# Editing a minibinder against a helix-turn-helix protein

The target is a helix-turn-helix domain-containing protein from Chitinophagaceae.

Target sequence: MVAADNIVVDFKEAFYGFMHAAVDDARLGPLHISLYAAILHFYSAQEEQGPLSVFGKHLMQYAKISSNNTYHRVIQELHRYGYIHYLPSYNPVLGSLVYLLKIQHT

Starting binder: DEDDEEDDALLEDLEAALEDPDALELFDSEGFRRRVIAQGSVIAGIARQFFAIAKRLDPEERRVLRRFLRRLRERRRAQ

Modelled complex:
């Protein structure tokens, strides 16, 4: 579980962190940018506070990612690079959990 | 390449719309959406997504987004 100090709950703080970190991050391509923007969209639409609870197919549709393999690679890369903490769900009736993180600048 | 040119044009038009509140107010959102759909690229989708986010931003936050879009266009042109 990620420490509470590293989790961002404010939409604008997450937006700022991403804009500042991602602009010079050569590891991120258009699909990473599209998927993170989709995460922000669903996060802002969510009524409850806390991590985003979402089905992967909804993120894929919004981010224009048609391949399950590509989606899983891109979201795992966002997790590995420190933009999100991703907890996949293996239960088909439950959504995955996505925490937005404070992004460390290098 | 014509596809890369329209992608850049979409990003540039959004960047210009973010220069001040009056520019965003006058922005042709319906025409923009039609261009995004016709283009169908990941870049066009990004432009549409950030346009939706920009409506929720204050002027300072829009300046940060505008800078990001300019840097994204610059990275694309540097190949």

Nothing here is measured in a laboratory: all structures and effects on binding are a model's predictions.

## 1. What does F50G do to the binder?

Predicted binding is greatly reduced. F50, in binder helix 4, rests against the target's nonpolar M19, I33 and A37, and with glycine there the binder has no reliable placement. Removing the ring probably leaves a cavity, and glycine may also loosen the helix.

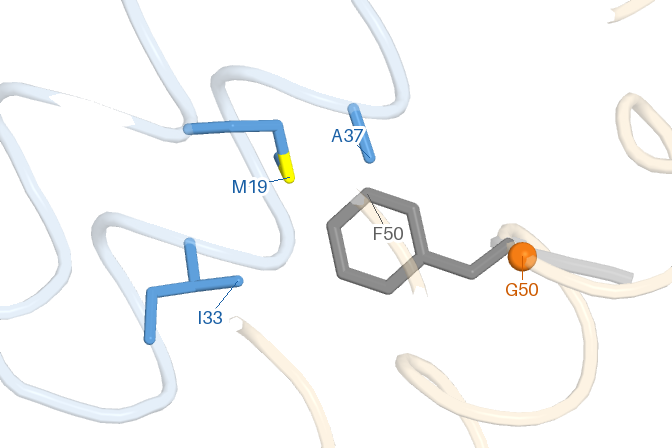
F50G laid onto the earlier pose, with the old side chain gray, the new residue orange and target M19, I33 and A37 blue. Here and below, any dashes link polar atoms that lie close in one sampled model; the text goes by what most predictions agree on, which may be fewer bonds.

## 2. How does I46H + R56L fare?

The pair ranks far worse than the baseline. In binder helix 4, I46 lies against target P30, I33 and S34, while R56 hydrogen-bonds to target S44. The variant's pose is uncertain. A polar histidine may suit the largely nonpolar patch poorly, but this step cannot separate the edits.

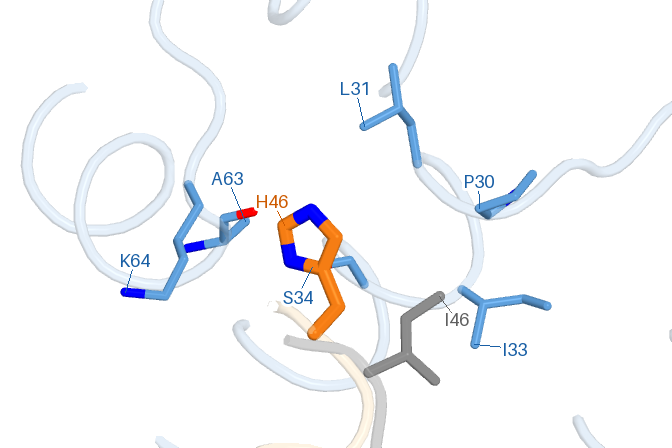
I46H near target P30, I33 and S34.

## 3. What follows from R56S + E61Q?

The calculation strongly disfavors it. Binder residue 56 loses its hydrogen bond to target S44. E61, in binder helix 5, gives up a salt bridge with target K12 and contact with Y16. Both replacements merely graze target K12. Lost packing may matter as much as lost charge, and neither edit can be blamed alone.

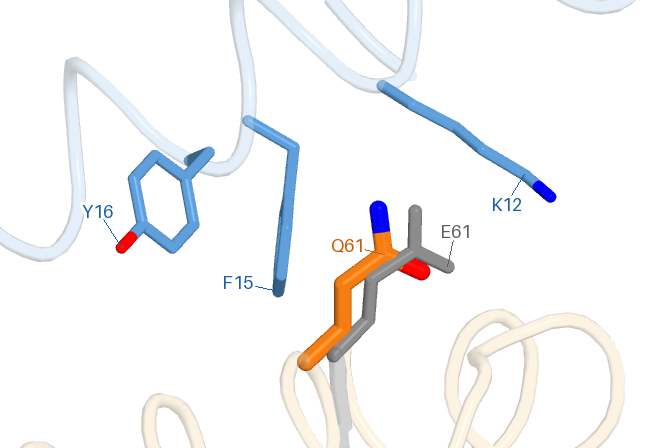
E61Q beside target K12, F15 and Y16.

## 4. Where does Q49Y + L65Y + F68L rank?

It scores far below the baseline. Binder Q49, in helix 4, hydrogen-bonds to target S34. In helix 5, L65 meets target F15, and F68 covers target M19, A22, V23 and I33. The variant cannot be placed with confidence. The tyrosines may crowd the interface while leucine underfills the space left by the ring.

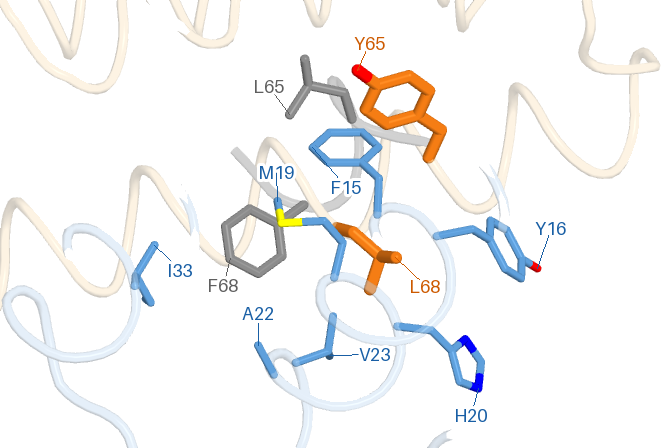
F68L and L65Y with target F15, M19, A22, V23 and I33.

## 5. What is the effect of D22E + V42A?

The pair is predicted to be beneficial and becomes the baseline. Binder residue 22, in helix 2, has no lasting target contact in either form. In helix 4, A42 keeps valine's contacts with target P30 and L31 and adds a backbone hydrogen bond to S34.

The backbones of binder V36, I37 and Q39 now hydrogen-bond to target K64, although Q49 loses its bonds to target S34 and F50 leaves target I33. The smaller alanine plausibly lets this region settle differently, but its effect is not isolated.

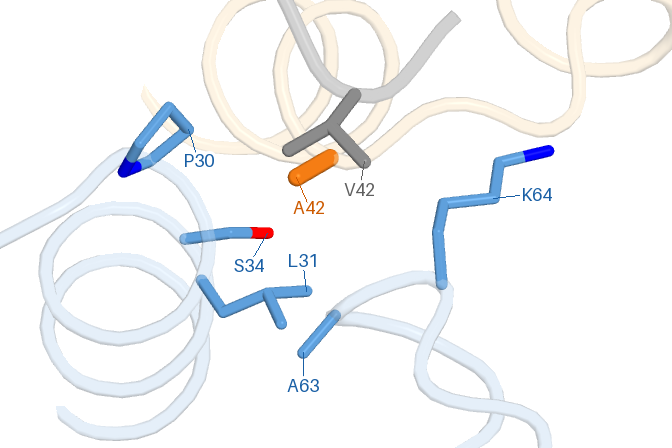
V42A among target P30, L31, S34 and K64.

## 6. How does the calculation treat L57E?

The edit is strongly disfavored. L57, in the binder loop between helices 4 and 5, leans on target F15, and the glutamate variant finds no dependable pose. Burying a negative charge against an aromatic ring is probably costly, because the ring cannot replace the water that the charge gives up.

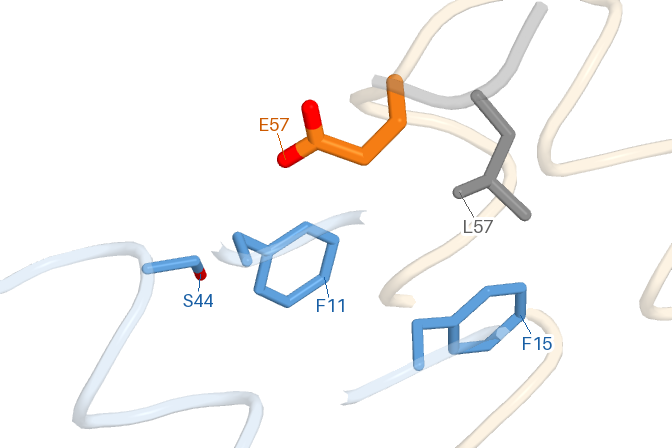
L57E near target F11, F15 and S44.

## 7. What happens with Q49L?

Predicted binding is improved, and the edit joins the baseline. By now binder Q49 touches target A37, A38, H41 and Y62 and hydrogen-bonds to the backbone of Y62. Leucine keeps those neighbors without the bond, suggesting that this patch of alanines and rings prefers a nonpolar partner.

Binder A42 loses its bond to target S34, but binder R48 no longer sits close to the similarly charged target K64, which may also help.

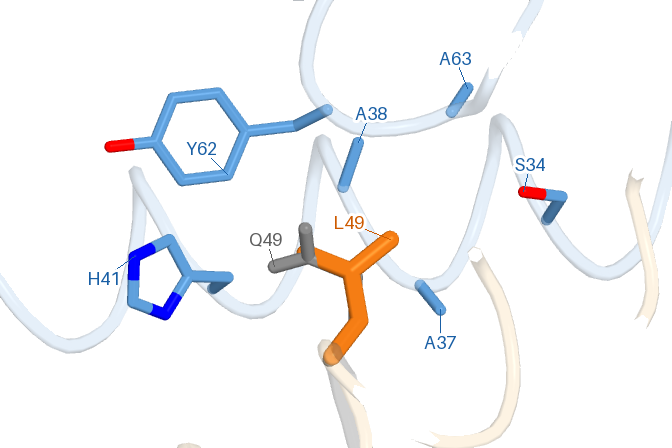
Q49L with target A37, A38, H41 and Y62.

## 8. How does D28Q + G45A + A52L compare?

The set is predicted to be neutral and is not kept. Binder loop residue 28 makes no steady contact before or after. In helix 4, glancing contacts become firmer, with A45 meeting target A63 and K64, and L52 meeting target H41. However, binder V36 and Q39 lose their bonds to target K64, and binder R48 leaves target Y62. The gains and losses may cancel.

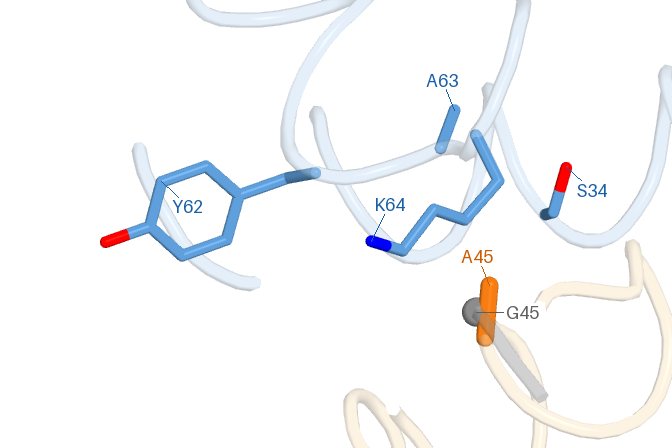
G45A beside target S34, Y62, A63 and K64.

## 9. What comes of D1S + A52L + R66A?

This set ranks better, and all three edits enter the baseline. Where binder A52 only brushes target H41, leucine lies against both H41 and Y62. Binder I53 also gains contact with target A37, and L57 with target K12.

Binder residues 1, at the chain's tip, and 66, in helix 5, have no persistent target contact. Fuller packing by leucine is the visible explanation, but A52L also belongs to the neutral set in step 8, so its companions may matter.

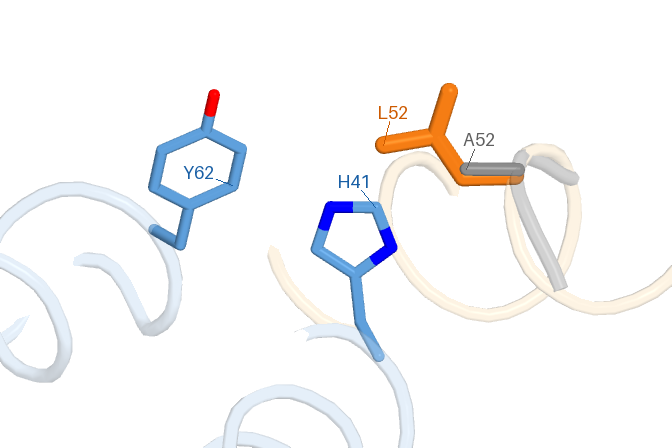
A52L with target H41 and Y62.

## 10. How does Q39N + E61Q + L65F score?

It falls far below the baseline. Binder loop residue 39 loses its backbone hydrogen bond to target K64, as do binder V36 and I37, and I43 parts from target P30. Binder Q61 still touches target K12 but lacks the salt bridge and the Y16 contact. Binder F65 retains leucine's neighbors, target F15 and M19. With losses at both ends of the interface, no single cause stands out.

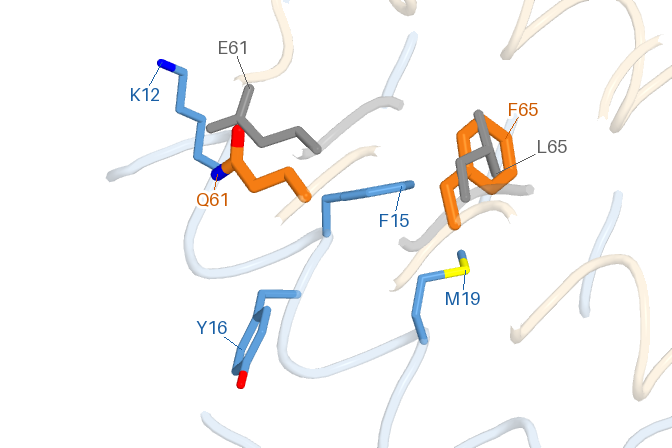
E61Q and L65F near target K12, F15, Y16 and M19.

## 11. What does L65Y do alone?

It is predicted to be highly deleterious. Binder L65 nestles against target F15 and M19, whereas the tyrosine variant has no trustworthy pose. A bulky ring with a hydroxyl probably fits this nonpolar space poorly. This edit could account for step 4, although the baseline there differs.

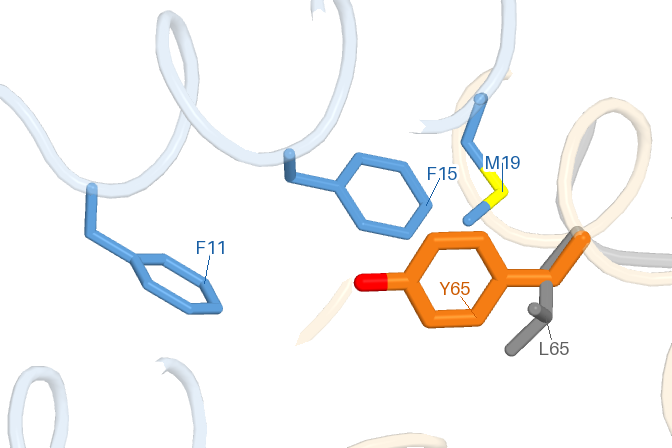
L65Y laid onto the earlier pose, with target F11, F15 and M19.

## 12. What is predicted for F50V + L65Q + F68R?

The variant ranks far worse. All three original binder residues touch target M19, with F50 also reaching target A37, L65 target F15, and F68 target A22, V23 and I33. No convincing pose emerges afterward. Shrinking one side chain and making the others polar or charged likely dismantles a shared hydrophobic cluster.

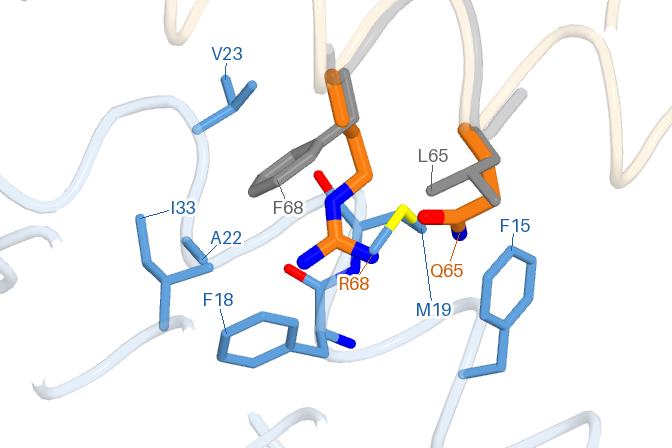
F68R and L65Q laid onto the earlier pose, with target F15, M19, V23 and I33.

## 13. Where does R48Q + F50H + L72R lead?

Predicted binding is sharply reduced. In the baseline, binder R48 contacts target Y62, F50 contacts target M19 and A37, and L72, in helix 5, skims target I33. The variant shifts position, none of the new residues holds a steady contact, and the backbone bonds to target K64 vanish. Added polarity on the hydrophobic face is a plausible cause.

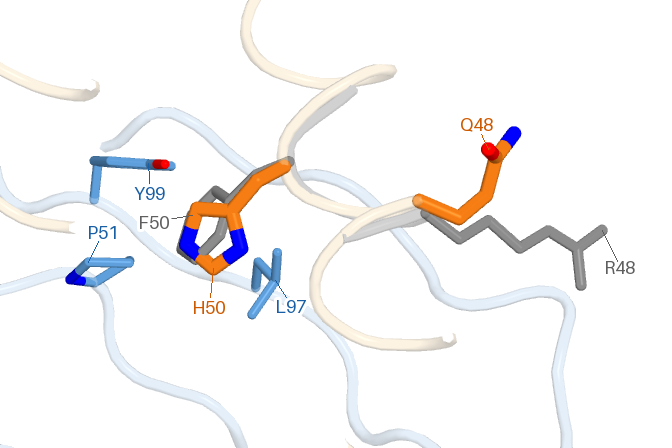
F50H and R48Q, with the old binder laid onto the new pose near target P51, L97 and Y99.

## 14. How does R56I fare?

Predicted binding is essentially unchanged, so the baseline stays. Binder R56 hydrogen-bonds to target S44 and touches A45, while isoleucine contacts target F11 instead. Binder I37 also loses its bond to target K64. The S44 bond appears dispensable here, perhaps because nonpolar contact compensates.

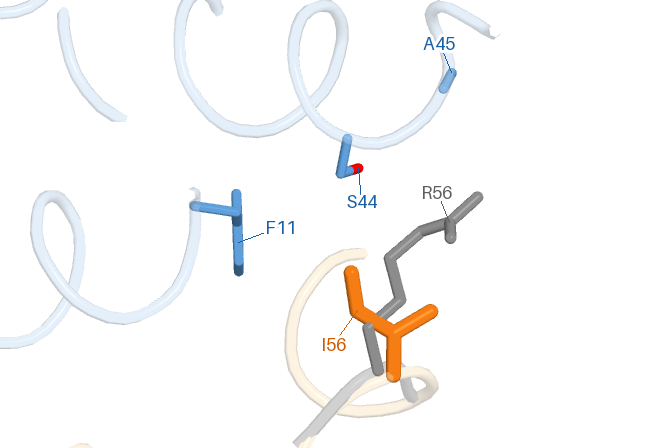
R56I with target F11, S44 and A45.

## 15. What does I43V + E61M bring?

The pair scores about level with the baseline and is not adopted. In binder helix 4, V43 preserves the contact with target P30. Binder M61 gives up the salt bridge but stretches across target F11, K12, F15 and Y16, while binder D58 forms its own salt bridge with target K12. Broader packing and a substitute charge partner may explain the contrast with the sets containing E61Q.

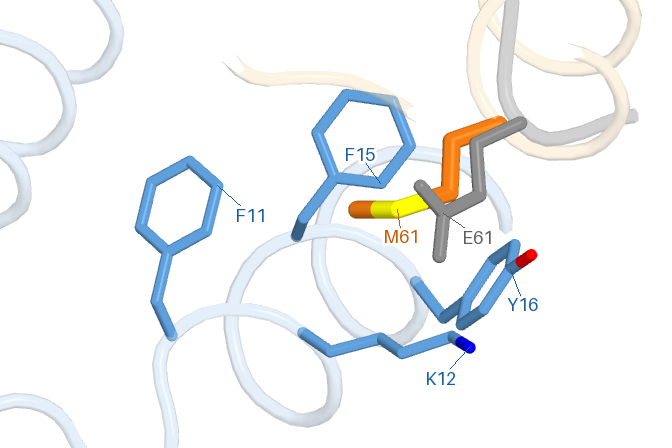
E61M beside target F11, K12, F15 and Y16.

## 16. What results from R56K + L57V?

It ranks about the same, and the baseline is retained. Binder K56 keeps a hydrogen bond to target S44 and adds one to H41. Binder V57 trades target K12 and F15 for F11, while binder D58 pairs with target K12 and E61 reaches target F15. Unlike glutamate, valine keeps position 57 nonpolar, which may be why it is tolerated.

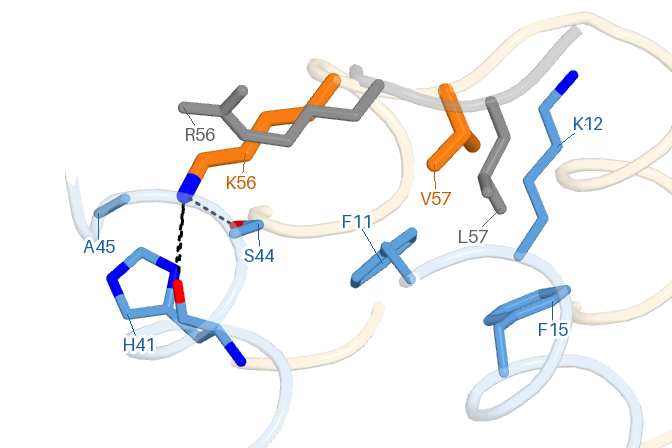
R56K and L57V among target F11, K12, F15, H41 and S44.

## The best design

The baseline from step 9 is the best overall and ranks far better than the start. It carries D1S + D22E + V42A + Q49L + A52L + R66A.

Final binder: SEDDEEDDALLEDLEAALEDPEALELFDSEGFRRRVIAQGSAIAGIARLFFLIAKRLDPEERRVLARFLRRLRERRRAQ

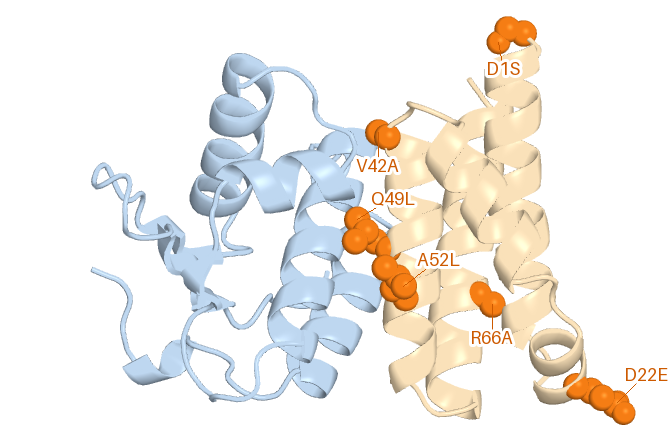
The final complex, with the target pale blue, the binder pale orange and side chains that differ from the start as orange spheres.

## What this target wants from a binder

The predictions favor a hydrophobic face along binder helices 4 and 5. They support phenylalanine at 50 and leucine at 57 and 65, facing the target patch around F15 and M19. Binder I46 and F68 extend that face over target I33 and seem worth keeping, though they change only alongside other edits.

Near target H41 and Y62, the calculation prefers leucine to glutamine at binder position 49. Leucine at 52 and a small alanine at 42 belong to favored combinations, the latter accompanied by backbone hydrogen bonds from binder V36, I37 and Q39 to target K64.

The edge is more permissive. Binder position 56 accepts arginine or isoleucine, and neutral pairs include lysine at 56, valine at 43 or 57, and methionine in place of glutamate at 61.

The predictions argue against removing the ring at binder position 50, putting a negative charge at 57 or placing tyrosine at 65. They also disfavor the combinations that make the hydrophobic face more polar or carry glutamine at 61.